Client: The target is a VapC toxin family PIN domain ribonuclease from unclassified Elusimicrobiota.

Target sequence: MEIIFVDTSAMYAYFDKSDNEHAITISQIQEIQIPLVTTNYVIDETITLLARNLGTHLAYKIGTDLLNEYFAKIIRVSLDDEKNALEILHKYSDKKFSFTDCISFAIMEKMKIKSAFSFDEHFKQYGKFIIIP

Starting nanobody: QVQLQESGGGLVQPGGSLRLSCAASGSVSRGDLFGWYRQAPGKQRELVAAIGSTGYTYYADSVKGRFTISRDNAKNTVYLQMNSLKPEDTAVYYCTARNLALGLAYWGQGTQVTVSS

Backbone model:
Amino acid sequence: MEIIFVDTSAMYAYFDKSDNEHAITISQIQEIQIPLVTTNYVIDETITLLARNLGTHLAYKIGTDLLNEYFAKIIRVSLDDEKNALEILHKYSDKKFSFTDCISFAIMEKMKIKSAFSFDEHFKQYGKFIIIP
Amino acid sequence: QVQLQESGGGLVQPGGSLRLSCAASGSVSRGDLFGWYRQAPGKQRELVAAIGSTGYTYYADSVKGRFTISRDNAKNTVYLQMNSLKPEDTAVYYCTARNLALGLAYWGQGTQVTVSS
Repeated sequence: MEIIFVDTSAMYAYFDKSDNEHAITISQIQEIQIPLVTTNYVIDETITLLARNLGTHLAYKIGTDLLNEYFAKIIRVSLDDEKNALEILHKYSDKKFSFTDCISFAIMEKMKIKSAFSFDEHFKQYGKFIIIP
Repeated sequence: QVQLQESGGGLVQPGGSLRLSCAASGSVSRGDLFGWYRQAPGKQRELVAAIGSTGYTYYADSVKGRFTISRDNAKNTVYLQMNSLKPEDTAVYYCTARNLALGLAYWGQGTQVTVSS
């Protein structure tokens, strides 16, 4: 079964109407009928950004749905995954990858996920995945 | 499997109101994202409004302030209150239930809304 990884940029854009990528995200979600997955690192980033930009009340509502896996299945990151991600960070030291990006790359490679729903240029720079849109 | 039945469509004059209902039955999950789509003749289907399990909502710009989506979890029913209707709101309206984590989408058969004098 095909699976699409969703990163913070796409997940946040879905929930924040003022995000420059909101309209295209809504359009893409209408056409996606393949399961969405993400990591607990992405969930952390997303809820933190929602609280900061849209307020705690809305972040609580959306975060409840996210933590109940109503938007995407959440892959729990293990210590081994974190160590692998740290190796990616080191190998690509000339890039500006965040640790969360490296976690996402490590998880996608480990689970053989070919596609990412992301607006983050780092996913293109890593160069190993099909990037939606 | 989920079955969706829309009701409440019809003919209404410009400026009028309609309330659409969508009763969901079968294996309905409280986490399902419910929504209303519409499709006018010769146009692409567009998302009009959506509501999540905790009540967060989305509205298309063309209907903001005029349409209100709500859900009654006890009845597994989703509503679309449509006020200040315009001729450009004329379309077939489809109720949807989606589980994004599982990649599932269910659609009703649609209900016609016609706004004309």

Consultant: All the structures and binding outcomes here are computational predictions, not measurements.

Client: Numbering sequentially along each chain, the first round mutates binder Leu100 to Asn in CDR3. The leucine rests against target Ile29 and Phe71, and its backbone hydrogen-bonds to that of Leu36. What happens?

Consultant: Predicted affinity falls sharply, and no reliable binding arrangement emerges. A polar amide probably suits this greasy patch poorly. The starting design remains the current lead.

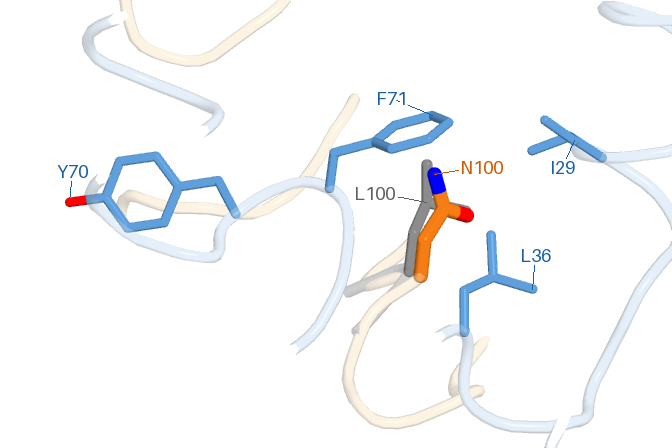
Leu100 to Asn, with the old side chain gray, the new one orange, and target Ile29, Leu36, Tyr70 and Phe71 blue. Only one of the repeated predictions is pictured each time, with dashes for its possible hydrogen bonds; the discussion ignores those that don't recur across predictions.

Client: What about Leu33 to Val in CDR1 with Tyr56 to Gly in CDR2? The leucine grazes target Tyr14, while the tyrosine lies against target Phe15 and Ile62.

Consultant: Predicted affinity rises, making this the current lead. The binder shifts, and its Val33 meets target Tyr14, Ile29 and Gln30. Binder Arg30 takes over from Ser53 at target Asp65 and Tyr70, forming a salt bridge to the aspartate. Smaller side chains may allow better seating, though neither mutation can be credited alone.

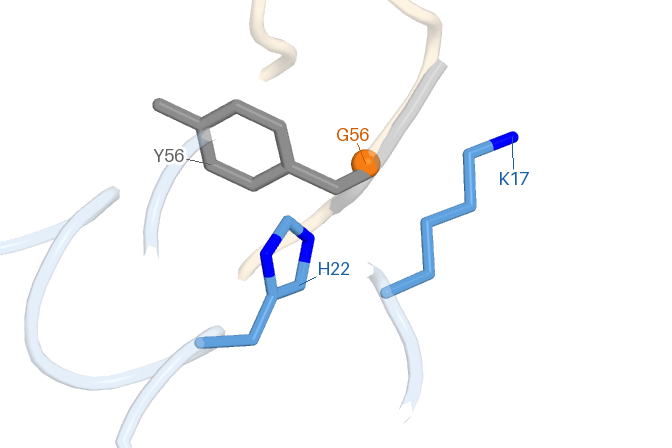
Tyr56 to Gly near target Lys17 and His22, with the old binder superimposed on the new pose.

Client: Next is Leu100 to Gly. That leucine now touches target Ile29, Leu36 and Phe71.

Consultant: Here predicted affinity falls. Glycine keeps the backbone hydrogen bond to target Leu36 but loses the packing, suggesting that this bond needs support from a nonpolar side chain.

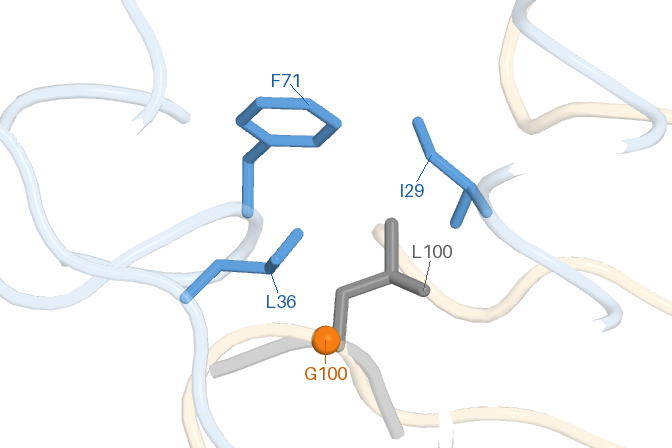
Leu100 to Gly beside target Ile29, Leu36 and Phe71.

Client: And Ser53 to Asn in CDR2? The serine hydrogen-bonds to target Tyr14 through both backbone and side chain.

Consultant: Predicted affinity falls. Asparagine keeps both bonds and adds packing against the same tyrosine, so the contacts don't explain the loss.

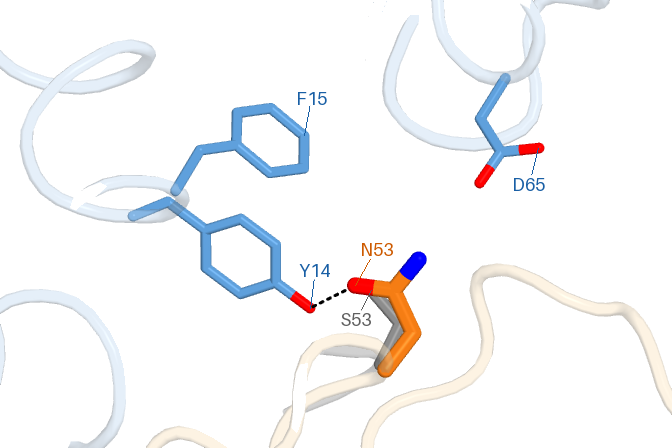
Ser53 to Asn with target Tyr14, Phe15 and Asp65.

Client: How does Gly35 to Tyr fare? This CDR1 glycine only brushes target Gln30.

Consultant: There is a large fall in predicted affinity, with no dependable model of the complex. The site probably lacks room for an aromatic ring.

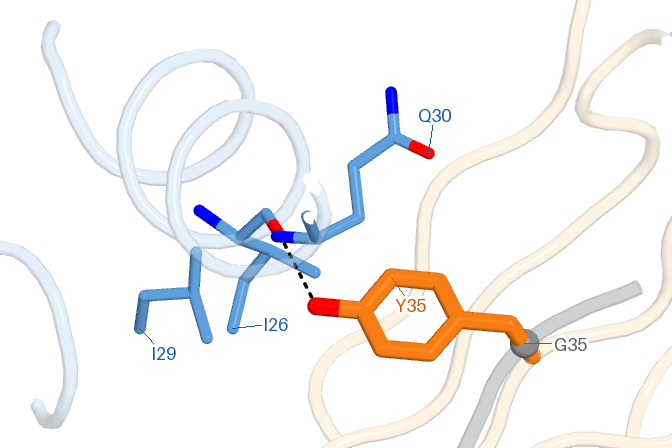
Gly35 to Tyr near target Ile26, Ile29 and Gln30.

Client: Suppose Gly35 to Tyr comes with Tyr58 to Phe. In CDR2, Tyr58 lies along target helix residues Ala23, Ile26 and Ser27.

Consultant: Again predicted affinity falls steeply, and the binder's placement is uncertain. Gly35 to Tyr does that alone, so this says little about removing the hydroxyl at 58.

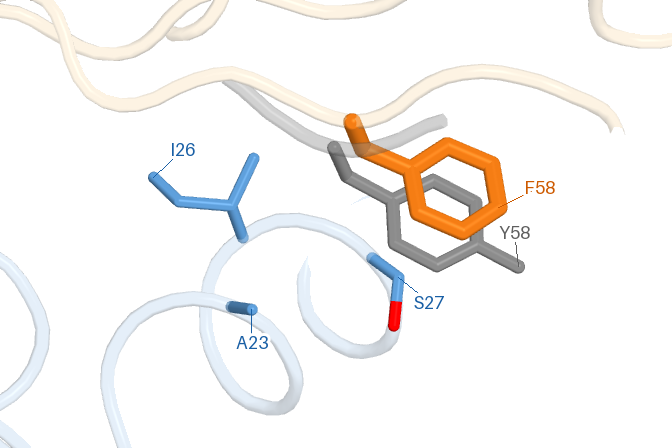
Tyr58 to Phe beside target Ala23, Ile26 and Ser27.

Client: Then come Arg98 to Leu and Ala101 to Met in CDR3. The arginine leans on target Gln30 and hydrogen-bonds to its backbone, while the alanine touches target Ala72.

Consultant: Predicted affinity falls far below the current lead's, and no convincing pose appears. Leucine's side chain cannot make that hydrogen bond, and methionine may crowd its site. Either could be responsible.

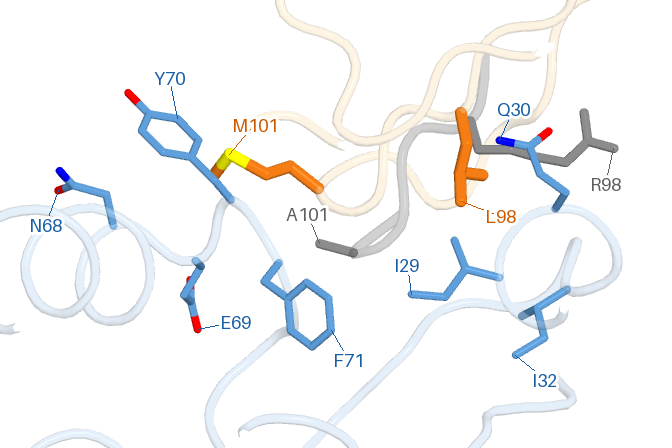
Arg98 to Leu and Ala101 to Met, overlaid on the earlier pose, near target Ile29, Gln30, Tyr70 and Phe71.

Client: What of Gly56 to Gln? The glycine has only glancing contact with target Lys17, His22 and Ile26.

Consultant: Predicted affinity falls. Glutamine reaches target Tyr14, but binder Ser53 loses its hydrogen bonds to that residue, and binder Val33 leaves target Ile29. Together with the earlier tyrosine, this hints that bulk at 56 hinders seating.

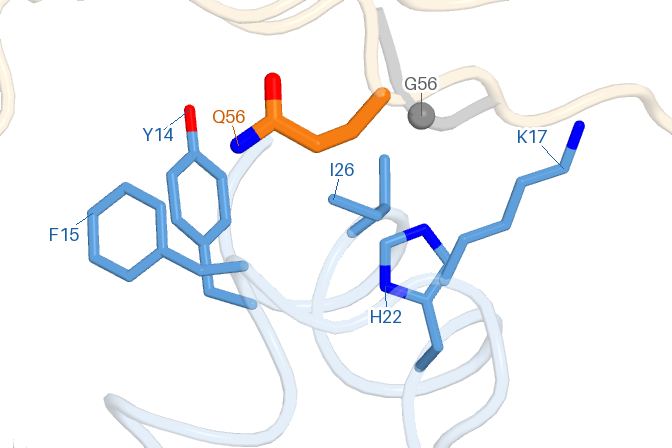
Gly56 to Gln among target Tyr14, Phe15, Lys17, His22 and Ile26.

Client: The next round pairs Gly52 to Thr in CDR2 with Arg98 to Asn. The glycine skims target Tyr14 and Ile26, and the arginine holds target Gln30.

Consultant: Predicted affinity rises, and both mutations join the current lead. Thr52 fits against target Tyr14 and Ile26, while Asn98 hydrogen-bonds to target Gln30. Filling a gap and using a compact polar partner may each help, but their effects aren't separated. Binder Ser53 loses its bonds to target Tyr14 here too, so they seem dispensable.

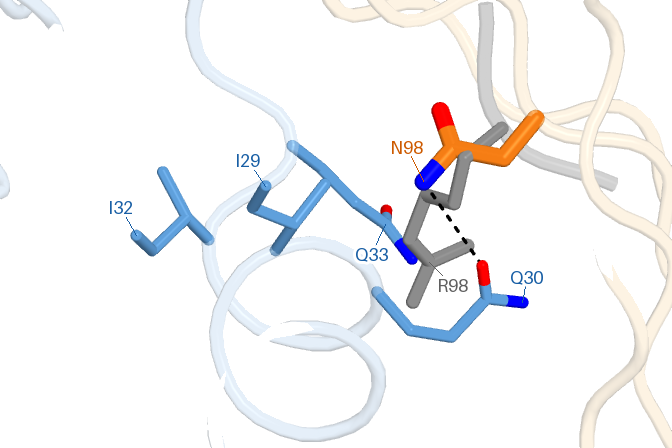
Arg98 to Asn with target Ile29, Gln30, Ile32 and Gln33.

Client: And Asn98 to Met, replacing that hydrogen-bond partner of target Gln30?

Consultant: That brings a steep fall in predicted affinity. Methionine settles against target Gln33 instead, and the bond is gone. As a lone mutation, it suggests that position 98 needs a hydrogen-bonding side chain.

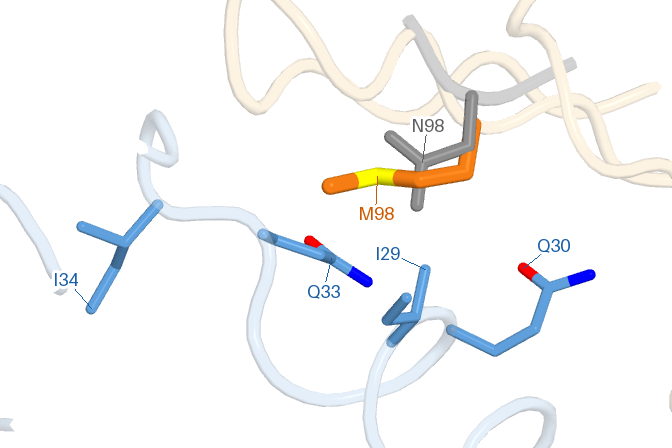
Asn98 to Met near target Ile29, Gln30, Gln33 and Ile34.

Client: How about Gly35 to Met with Tyr58 to Phe? The glycine still just reaches target Gln30, and the tyrosine covers target Ala23, Ile26 and Ser27.

Consultant: Predicted affinity falls a long way. Met35 gains packing with target Ile29 and Gln30, but Phe58 loses target Ala23, and binder Tyr37 trades its hydrogen bond to target Glu31 for one to Gln30. Crowding at 35 would fit the earlier rounds, although Phe58 may contribute.

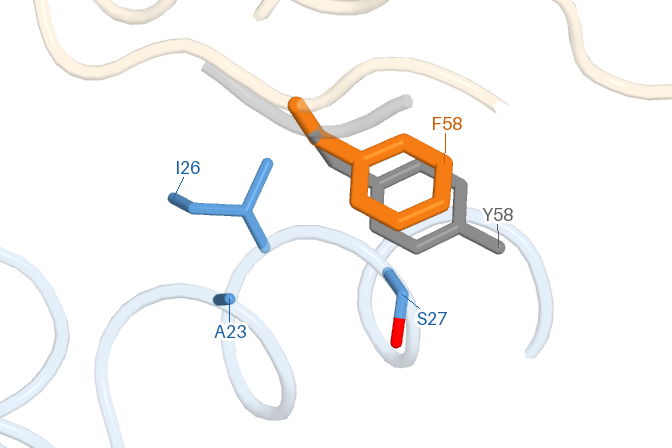
Tyr58 to Phe alongside target Ala23, Ile26 and Ser27.

Client: Now Tyr58 to Arg, on that same helix, comes with Leu102 to Ile in CDR3, where the leucine scarcely meets target Pro35.

Consultant: The fall in predicted affinity is large. Arg58 keeps target Ala23 and Ile26 and hydrogen-bonds to Ser27, while Ile102 stays peripheral. In the binder framework, Tyr37 loses target Glu31 and Leu47 loses target Ser27. Those losses may matter, but cannot be pinned on either mutation.

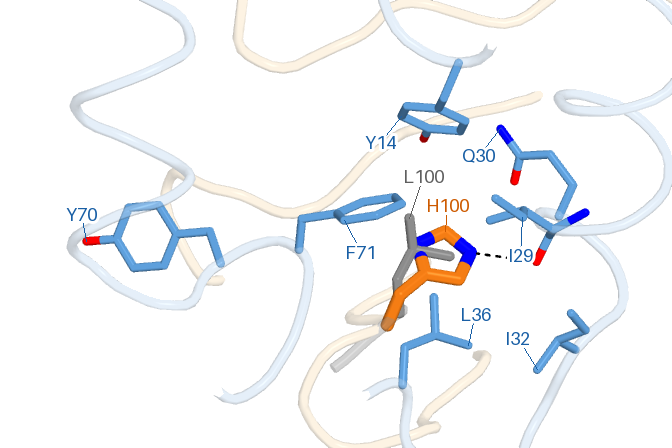
Tyr58 to Arg with target Ala23, Ile26 and Ser27.

Client: What follows from Arg30 to Glu in CDR1 with Gly103 to His in CDR3? The arginine forms a salt bridge with target Asp65 and rests on Tyr70. The glycine lightly contacts target Gln33, Ile34 and Pro35.

Consultant: Predicted affinity falls heavily. His103 lies along target loop residues Ile34 and Pro35 and hydrogen-bonds to the backbone of Leu36, but binder Glu30 has no lasting contact. Replacing the salt bridge with like charges plausibly outweighs the additions, though histidine could carry its own cost.

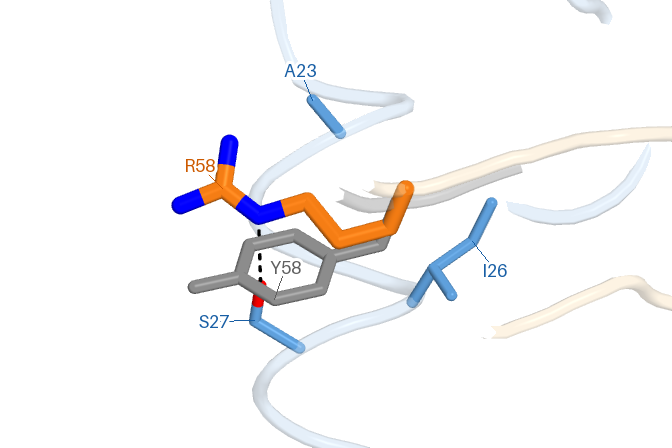
Tyr58 to Arg with target Ala23, Ile26 and Ser27.



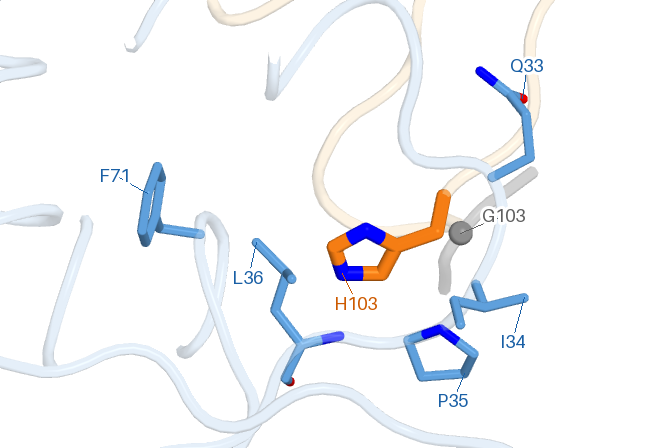
Gly103 to His beside target Gln33, Ile34, Pro35, Leu36 and Phe71.

Client: Take Leu100 to Pro. The leucine sits against target Tyr14, Ile29 and Phe71.

Consultant: Predicted affinity rises, so proline enters the current lead. It nestles against target Leu36 and Phe71, with a backbone hydrogen bond to Leu36, and binder Ala101 also gains Phe71. The ring probably stiffens the loop while keeping it nonpolar.

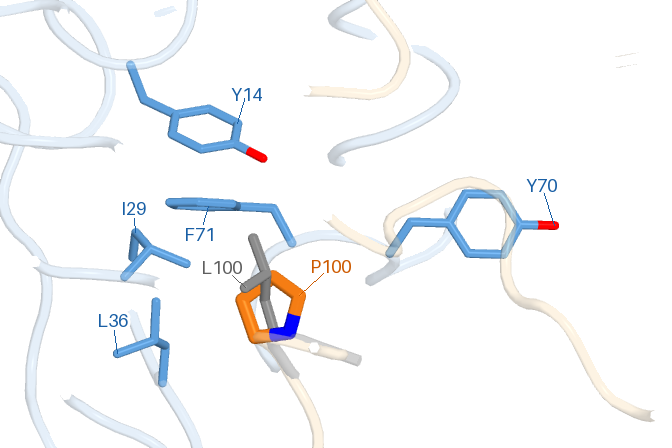
Leu100 to Pro among target Tyr14, Ile29, Leu36, Tyr70 and Phe71.

Client: And Asp32 to Tyr with Pro100 to Gly? The CDR1 aspartate has no stable target contact, while the proline engages target Leu36 and Phe71.

Consultant: Predicted affinity falls sharply. Binder Tyr32 finds no steady partner, and Gly100 keeps only the backbone bond. Lost packing and added flexibility are likely causes, consistent with the earlier glycine at 100.

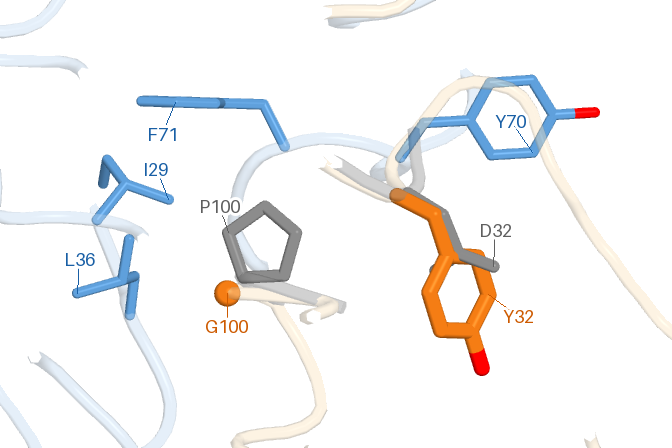
Pro100 to Gly and Asp32 to Tyr, with target Ile29, Leu36, Tyr70 and Phe71.

Client: Which design comes out best?

Consultant: One round needs adding first, which belongs just before Tyr58 to Arg. It pairs Thr52 to Phe with Leu100 to His, where threonine touches target Tyr14 and Ile26, and leucine touches target Tyr14, Ile29 and Phe71. Predicted affinity falls steeply and no reliable pose forms, perhaps from bulk at 52 or polarity at 100.

The best design carries Leu33 to Val, Gly52 to Thr, Tyr56 to Gly, Arg98 to Asn and Leu100 to Pro. Its predicted affinity is far above the start's, with a confidently modelled interface.

Final sequence: QVQLQESGGGLVQPGGSLRLSCAASGSVSRGDVFGWYRQAPGKQRELVAAITSTGGTYYADSVKGRFTISRDNAKNTVYLQMNSLKPEDTAVYYCTANNPALGLAYWGQGTQVTVSS

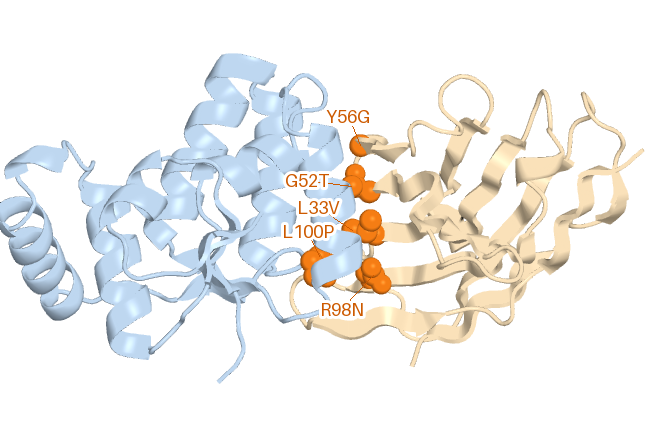
The final complex, with the target pale blue, the binder pale orange and the mutated side chains as orange spheres.

Client: So what does this target want from a binder?

Consultant: The predictions favor a hydrogen-bonding side chain at binder position 98 facing target Gln30, and a nonpolar one at 100, best of all proline, against target Leu36 and Phe71. The favored design also has compact Val33 and Thr52 around target Tyr14, Tyr58 along the target helix, Arg30 paired with target Asp65, and framework Tyr37 bonded to target Gln30 and Glu31.

They disfavor bulk at binder positions 35 and 56, greasy side chains at 98, asparagine at 53, and polar residues or glycine at 100. Extra contacts alone do not ensure higher predicted affinity.